# Nanobody substitutions at a strand and helix of a CBS domain-containing protein

The nanobody covers a surface of a CBS domain-containing protein where an exposed β-strand lies beside a helix and its neighbouring loops. The strand offers backbone hydrogen bonds, while the helix presents a mixture of small polar, acidic and aliphatic side chains. All structures and binding changes described here are computational predictions, not measurements.

Target sequence: MSTTLERPSTDLTVGELMQPPGLQISDDATADTAMDVLLSSGTGHLLVRDEDGRCAGLLTRLHLAPFQARSWYTEHTRVRDIRHDRGPFATASMPVALAATAMRSRGLDAWPVIDHDGHAIGLLTA

Starting nanobody sequence: QVQLQESGGGLVQPGGSLRLSCAASGFTVSDYNMSWVRQAPGEGREWVSYIAGDGGTTYYADSVKGRFTIARDNVKNTLYLLMDSLKSDDTAVYYCARYGSPNGFYISPGSRIVWGQGTQVTVSS

Computed backbone of the complex, before any changes:
């Protein structure tokens, strides 16, 4: 009995599934500014940009939680000095299955997507 | 110099409607990402909606989707929140906020979020 030829699974790339990068913040901005942006946005995360315009990481409410009760720290702490998710990052050509495995192994709920120059071009979420 | 002033709040019955206004000075509303955020008594701030500066794409929290509409009027330089089918859970002080740099999603080192002073919305029968 011949079976109907099954279509192979879709080999989606990160570029085909990623969201736009959304809000980005300078790594030289203060933690209180980052807190304000996160509290006033719907995403719960910020892409961090270094002074060369390259992606330096991803900052979430969880990364800022230690600073919520200590306002003098948030005015003097720079984003680059806060523990946040740092590279390596995904690329648009990466297969989604590989990206999902990498995110699971690192415990990431969101993963920046970069181009060849290191600039953020998207965000992959779990 | 840069200022936001909300108005249009008040007491309304469940199922009713309100239009909140956020008058801006010192900048052009269509150049910036802007949002509405609310805070119920004794609660933290809850994001409601935002509108992107470039292109005007709008986003809504699930709790208000289909009931609220964010809009702007470039002639009056004013951001609006049109609220329909109001529920008691919508009772809060509503703030508007302006983000970062013009026409962008980037928050530069010296940038601050500009907040209004808030307008009270009370939904009760």

In the starting design, the binder's CDR3 loop pairs with the target strand at Q24 and S26 and reaches the helix at T33 and V37. Binder S35, W47 and Y99 gather around target S40 at the end of that helix. Each candidate is built from the current lead, the best design so far, and compared with it.

## CDR3 across the strand and helix

The first candidate combines I107→T and I113→V in CDR3, and predicted binding is reduced. In the current lead, binder I107 forms backbone hydrogen bonds with target Q24 and S26 and rests against I25 and V37, while binder I113 also meets target V37. The candidate cannot be placed reliably. Threonine may be too polar for this hydrophobic patch, although the pair alone cannot show which substitution is responsible.

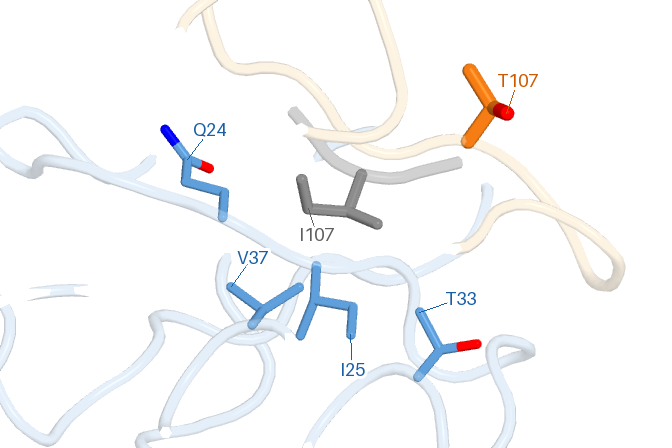
I107→T overlaid on the earlier pose, with the old side chain in gray, the new one in orange and target Q24, I25, T33 and V37 in blue. Here and below, any dashes link polar atoms that lie close in one sampled model; the text counts only contacts that most of the models share.

With R112→S in CDR3, predicted binding is essentially unchanged. The arginine forms hydrogen bonds with target T30 and T33 and a salt bridge with D32. Serine makes no consistent contact, while binder W47 gains a hydrogen bond to the backbone of target S41. The arginine's polar contacts may bring little net benefit, perhaps because water competes for them. The starting design remains the current lead.

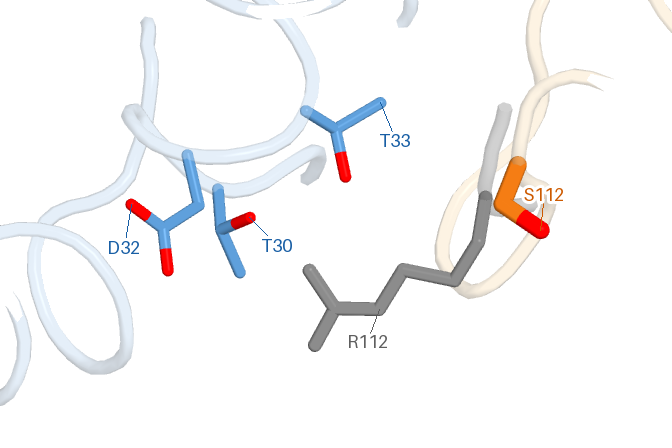
R112→S beside target T30, D32 and T33.

At the same position, R112→N lowers predicted affinity. Asparagine is neutral and shorter than arginine, so it cannot reproduce the salt bridge to target D32, and no dependable binding arrangement emerges. Serine gives up that bridge without penalty, however, so the contacts do not explain the difference.

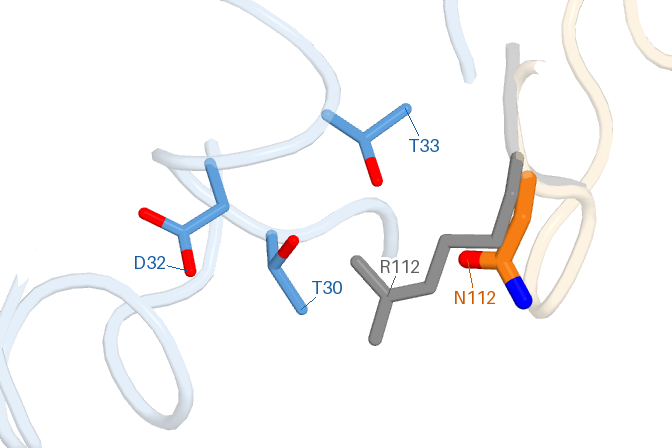
R112→N with target T30, D32 and T33.

Pairing S108→I with P109→S reduces predicted binding. In the current lead's CDR3, S108 only grazes target S26, while P109 lies against target S26 and D28. The candidate's placement is uncertain. Losing proline's rigidity or adding a branched neighbour could alter the loop where it leaves the strand.

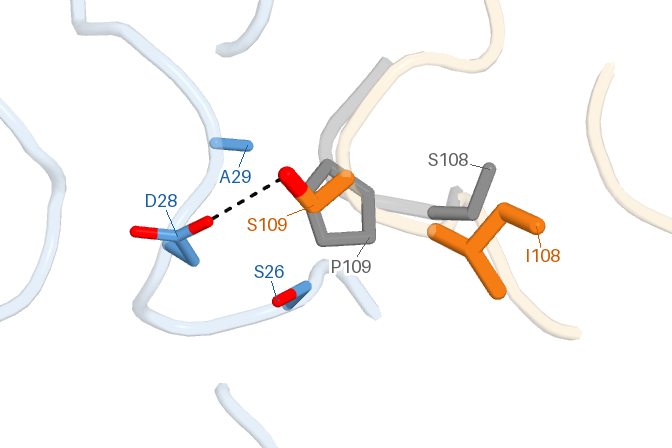
S108→I and P109→S near target S26, D28 and A29.

The CDR3 substitution Y106→Q decreases predicted affinity. Tyrosine lies across the target's strand residues Q24, S26 and R49, whereas the glutamine candidate has no well-defined position. A flexible amide probably cannot replace the broad, flat surface that the ring offers these side chains.

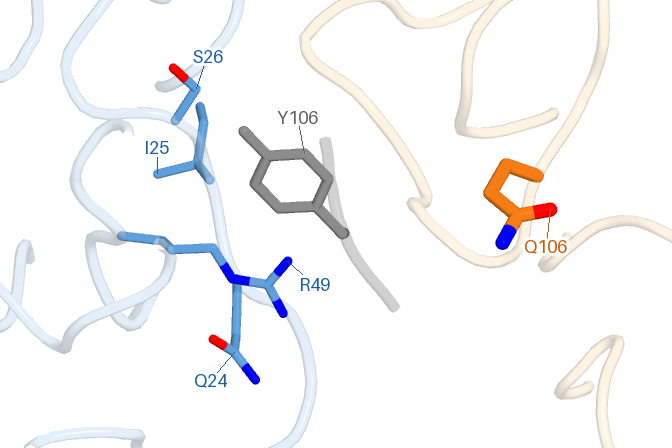
Y106→Q overlaid on the earlier pose, with target Q24, I25, S26 and R49.

When I113→V is made alone, predicted affinity rises sharply. Isoleucine contacts target V37, and valine contacts both D36 and V37 on the helix. Elsewhere, binder Y99 loses its contact with target V37 and its hydrogen bonds to S40. Being one carbon smaller, valine may let CDR3 settle more comfortably against the helix. This candidate becomes the current lead, and its outcome points to I107→T as the likely liability in the first pair.

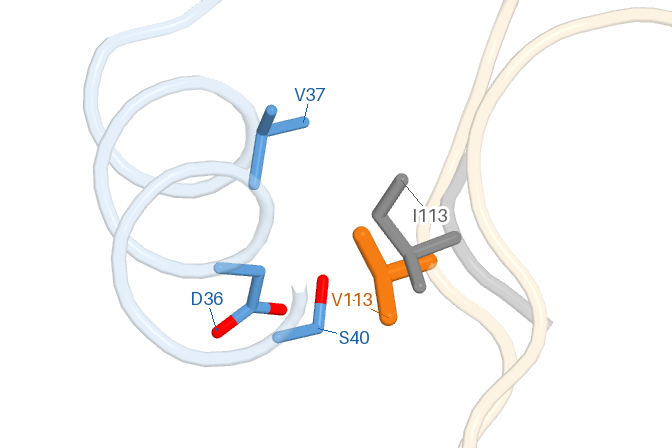
I113→V beside target D36, V37 and S40.

## The aromatic residues along the strand

Together, Y106→F and P109→F greatly reduce predicted binding. The current lead uses Y106 to cover target Q24, S26 and R49, and P109 to meet target S26 and D28. The candidate yields no trustworthy complex. One substitution removes a hydroxyl and the other exchanges a backbone constraint for a bulky ring, and their effects cannot be separated.

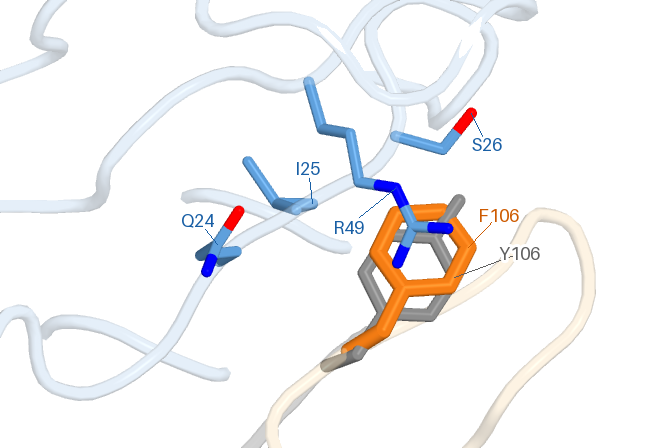
Y106→F with target Q24, I25, S26 and R49.

For F105→Y with Y106→N, predicted affinity falls steeply. Binder F105 contacts target G22 and L23 in the loop before the strand, and its backbone pairs with Q24. The candidate adds a hydroxyl there and removes the adjacent ring, and its contacts cannot be assigned reliably. Loss of the Y106 ring is a plausible contributor, given the glutamine result.

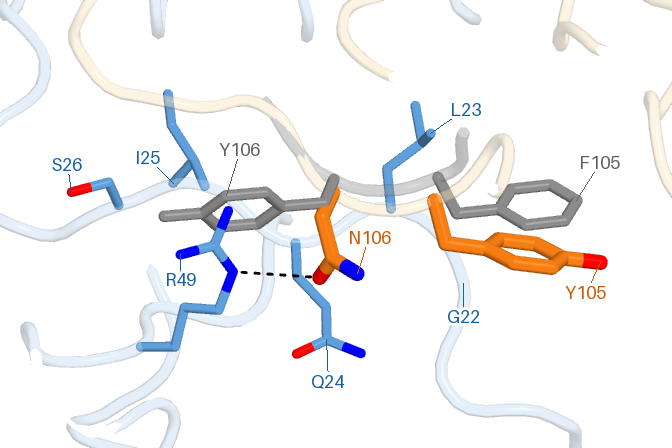
F105→Y and Y106→N alongside target G22, L23, Q24, I25, S26 and R49.

Enlarging the ring through Y106→W reduces predicted binding. Tryptophan retains the contacts with target Q24, S26 and R49 and adds I25. Binder I107 also gains contact with target Q24, while binder R112 loses its hydrogen bond to target T33. The larger indole may shift the loop unfavourably, so touching more of the target need not mean a better fit.

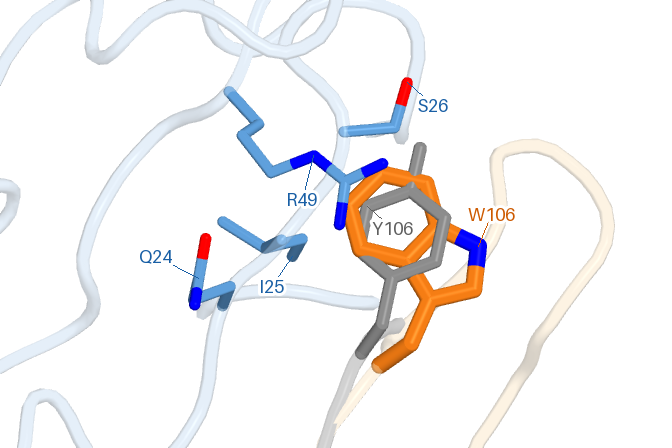
Y106→W against target Q24, I25, S26 and R49.

With the smaller ring of Y106→H, predicted affinity decreases sharply. No reliable arrangement replaces the tyrosine's contacts with target Q24, S26 and R49. Taken with glutamine and tryptophan, histidine suggests that this site depends on tyrosine's particular size and shape, and that aromatic character alone is insufficient.

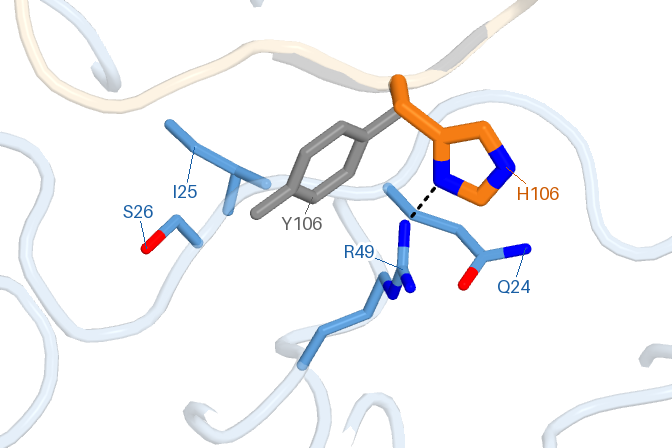
Y106→H near target Q24, I25, S26 and R49.

A candidate carrying F105→V and R112→G shows greatly reduced predicted binding. Valine keeps the contact with target L23 and the backbone bond to Q24 but no longer reaches G22. Glycine merely brushes target T33, to which the current lead's arginine donates a hydrogen bond. Branching close to the backbone at position 105 or extra flexibility at 112 could unsettle CDR3, but neither is tested alone.

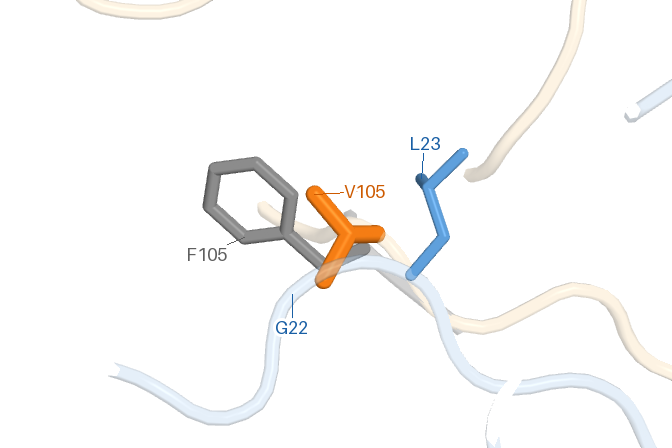
F105→V beside target G22 and L23.

## The helix end and adjoining loops

In CDR1, S35→R causes a large fall in predicted affinity. The binder's serine forms a hydrogen bond to the backbone of target S40, and the arginine candidate has no dependable placement. A long, charged side chain probably lacks room where the helix end meets the body of the nanobody.

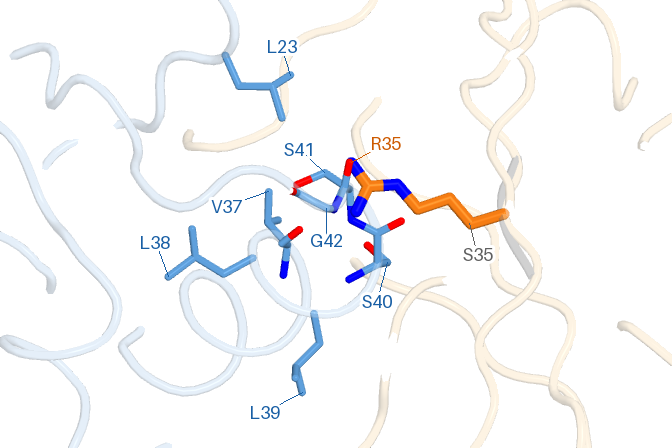
S35→R overlaid on the earlier pose, with target L23 and V37 through G42.

When S35→D accompanies Y106→Q, predicted binding is strongly reduced. These positions supply the current lead's bond to the target S40 backbone and its cover over Q24, S26 and R49, and the new contacts are unresolved. Charged aspartate cannot donate a hydrogen bond as serine can. However, Y106→Q is unfavourable by itself in the starting design, so aspartate's share is unknown.

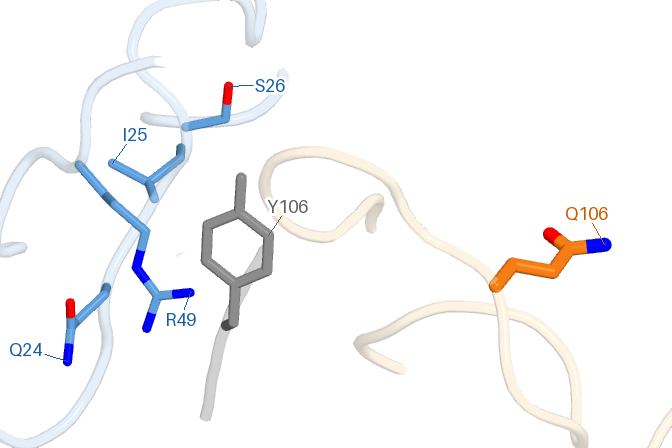
Y106→Q superimposed on the earlier pose, near target Q24, I25, S26 and R49.

With Y99→I and S108→G in CDR3, predicted binding is improved. The current lead's tyrosine contacts target L23, S40 and S41, and isoleucine exchanges L23 for target V37. Glycine, like the serine before it, only skims target S26 and A29. In the framework, binder V37 and R45 gain contact with target L39, and R45 forms a salt bridge with target D36. A smaller nonpolar residue at 99, a more flexible loop, or both may bring the framework closer to the helix. Both substitutions join V113 in the current lead.

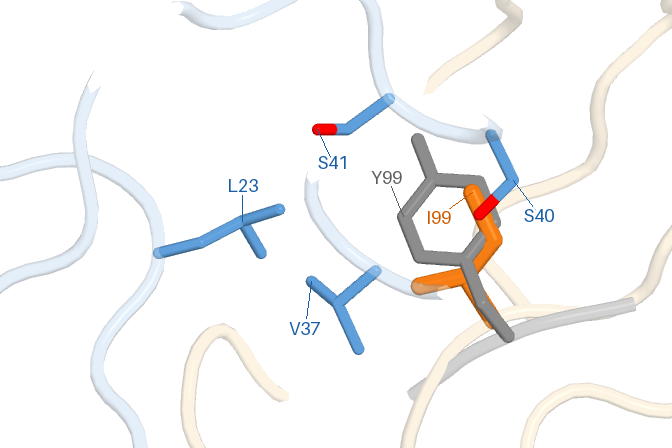
Y99→I among target L23, V37, S40 and S41.

Combining I99→F with F105→N increases predicted affinity. Phenylalanine at 99 keeps target S40 and S41 and trades V37 for L23, matching the earlier tyrosine's contacts without its hydroxyl. Asparagine at 105 loses target G22 but preserves the L23 contact and the backbone bond to Q24. Binder I107 and W115 lose contact with target L23 and S40, respectively. A nonpolar ring may suit the space between target L23 and the helix, although neither substitution can be credited alone. This candidate becomes the current lead.

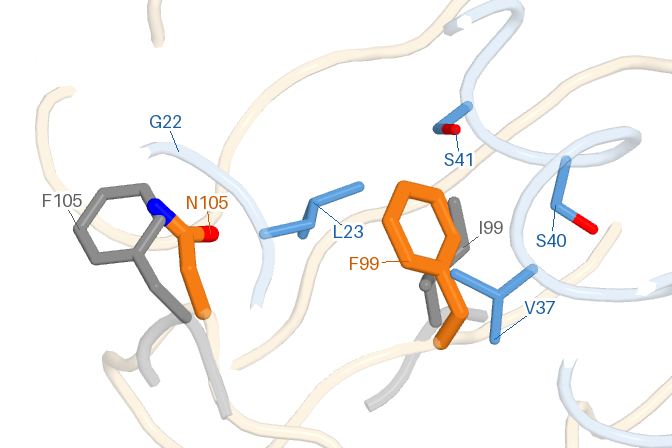
I99→F and F105→N with target G22, L23, V37, S40 and S41.

## The CDR3 segment from strand to helix

Introducing Y106→N and S111→H lowers predicted affinity. Asparagine makes only marginal contact with target Q24 and R49, where tyrosine covers both along with S26. Histidine keeps the backbone hydrogen bond from position 111 to target T33 and also leans against that residue. Binder N105 and I107 gain contact with target G22 and Q24, respectively. These additions apparently do not make up for the missing tyrosine ring, though histidine's own effect is untested.

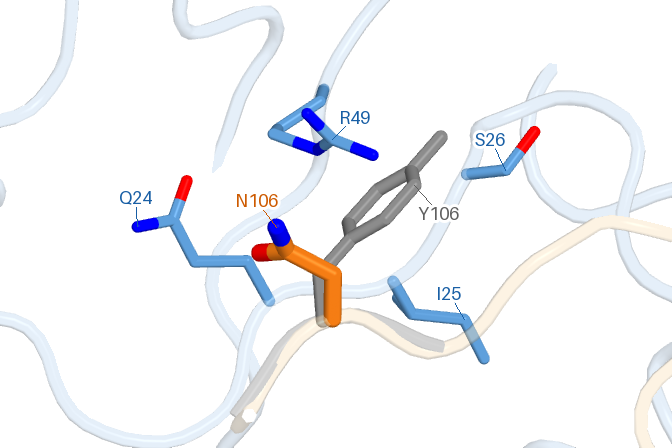
Y106→N beside target Q24, I25, S26 and R49.

With P109→H and V113→D, predicted binding is greatly reduced. In the current lead, proline meets target S26 and D28, and valine meets target D36 and V37. The candidate cannot be positioned with confidence. Aspartate would put a negative charge beside acidic D36 and nonpolar V37 of the target, while histidine would release proline's hold on the backbone. Either could contribute.

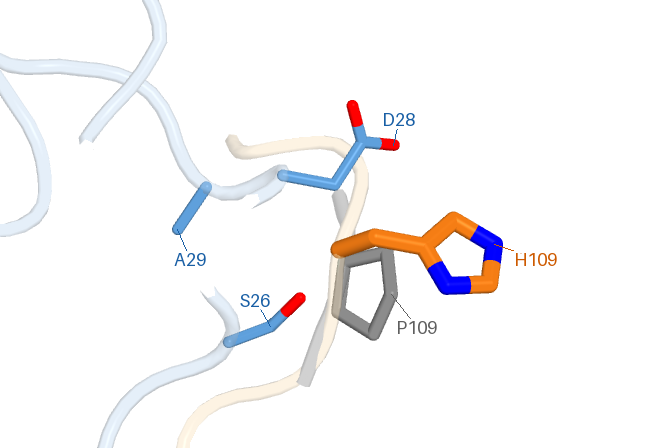
P109→H near target S26, D28 and A29.

## The whole interface

The best design overall carries Y99→F, F105→N, S108→G and I113→V relative to the start. Its predicted binding is greatly improved, and its interface is modelled with confidence.

Final nanobody sequence: QVQLQESGGGLVQPGGSLRLSCAASGFTVSDYNMSWVRQAPGEGREWVSYIAGDGGTTYYADSVKGRFTIARDNVKNTLYLLMDSLKSDDTAVYYCARFGSPNGNYIGPGSRVVWGQGTQVTVSS

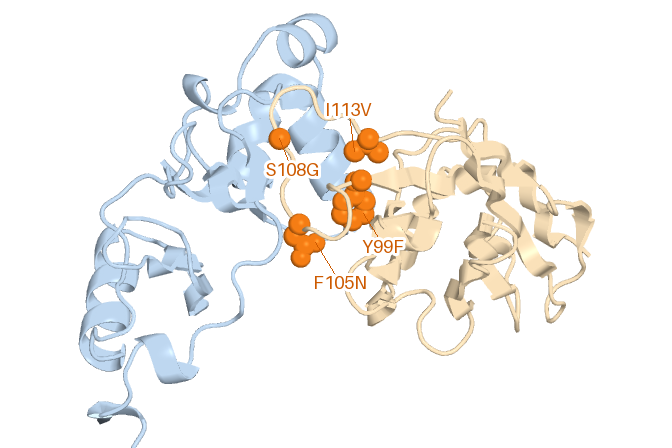
The final complex, with the target in pale blue, the binder in pale orange and side chains that differ from the start as orange spheres.

Along the target strand, the predictions favor backbone pairing from binder positions 105 and 107, with tyrosine at 106 spanning target Q24, S26 and R49. They also favor a hydrophobic isoleucine at 107 against target I25 and V37. Position 105 need not be aromatic, at least alongside F99. Proline at 109 appears worth keeping, although it is replaced only in pairs of substitutions.

Along the helix, the predictions favor a compact valine at binder 113 against target D36 and V37, and a small hydrogen-bonding serine at 35 beside target S40. A nonpolar residue at 99 fares well in combination with glycine at 108. In the best design, binder framework residues V37, R45, W47 and W115 extend the interface over target D36 and L39 through G42.

The predictions disfavor glutamine, histidine or tryptophan at binder 106, arginine at 35, and asparagine at 112, even though serine is tolerated there. Paired substitutions also caution, less directly, against a polar residue at 107 and a negative charge at 113.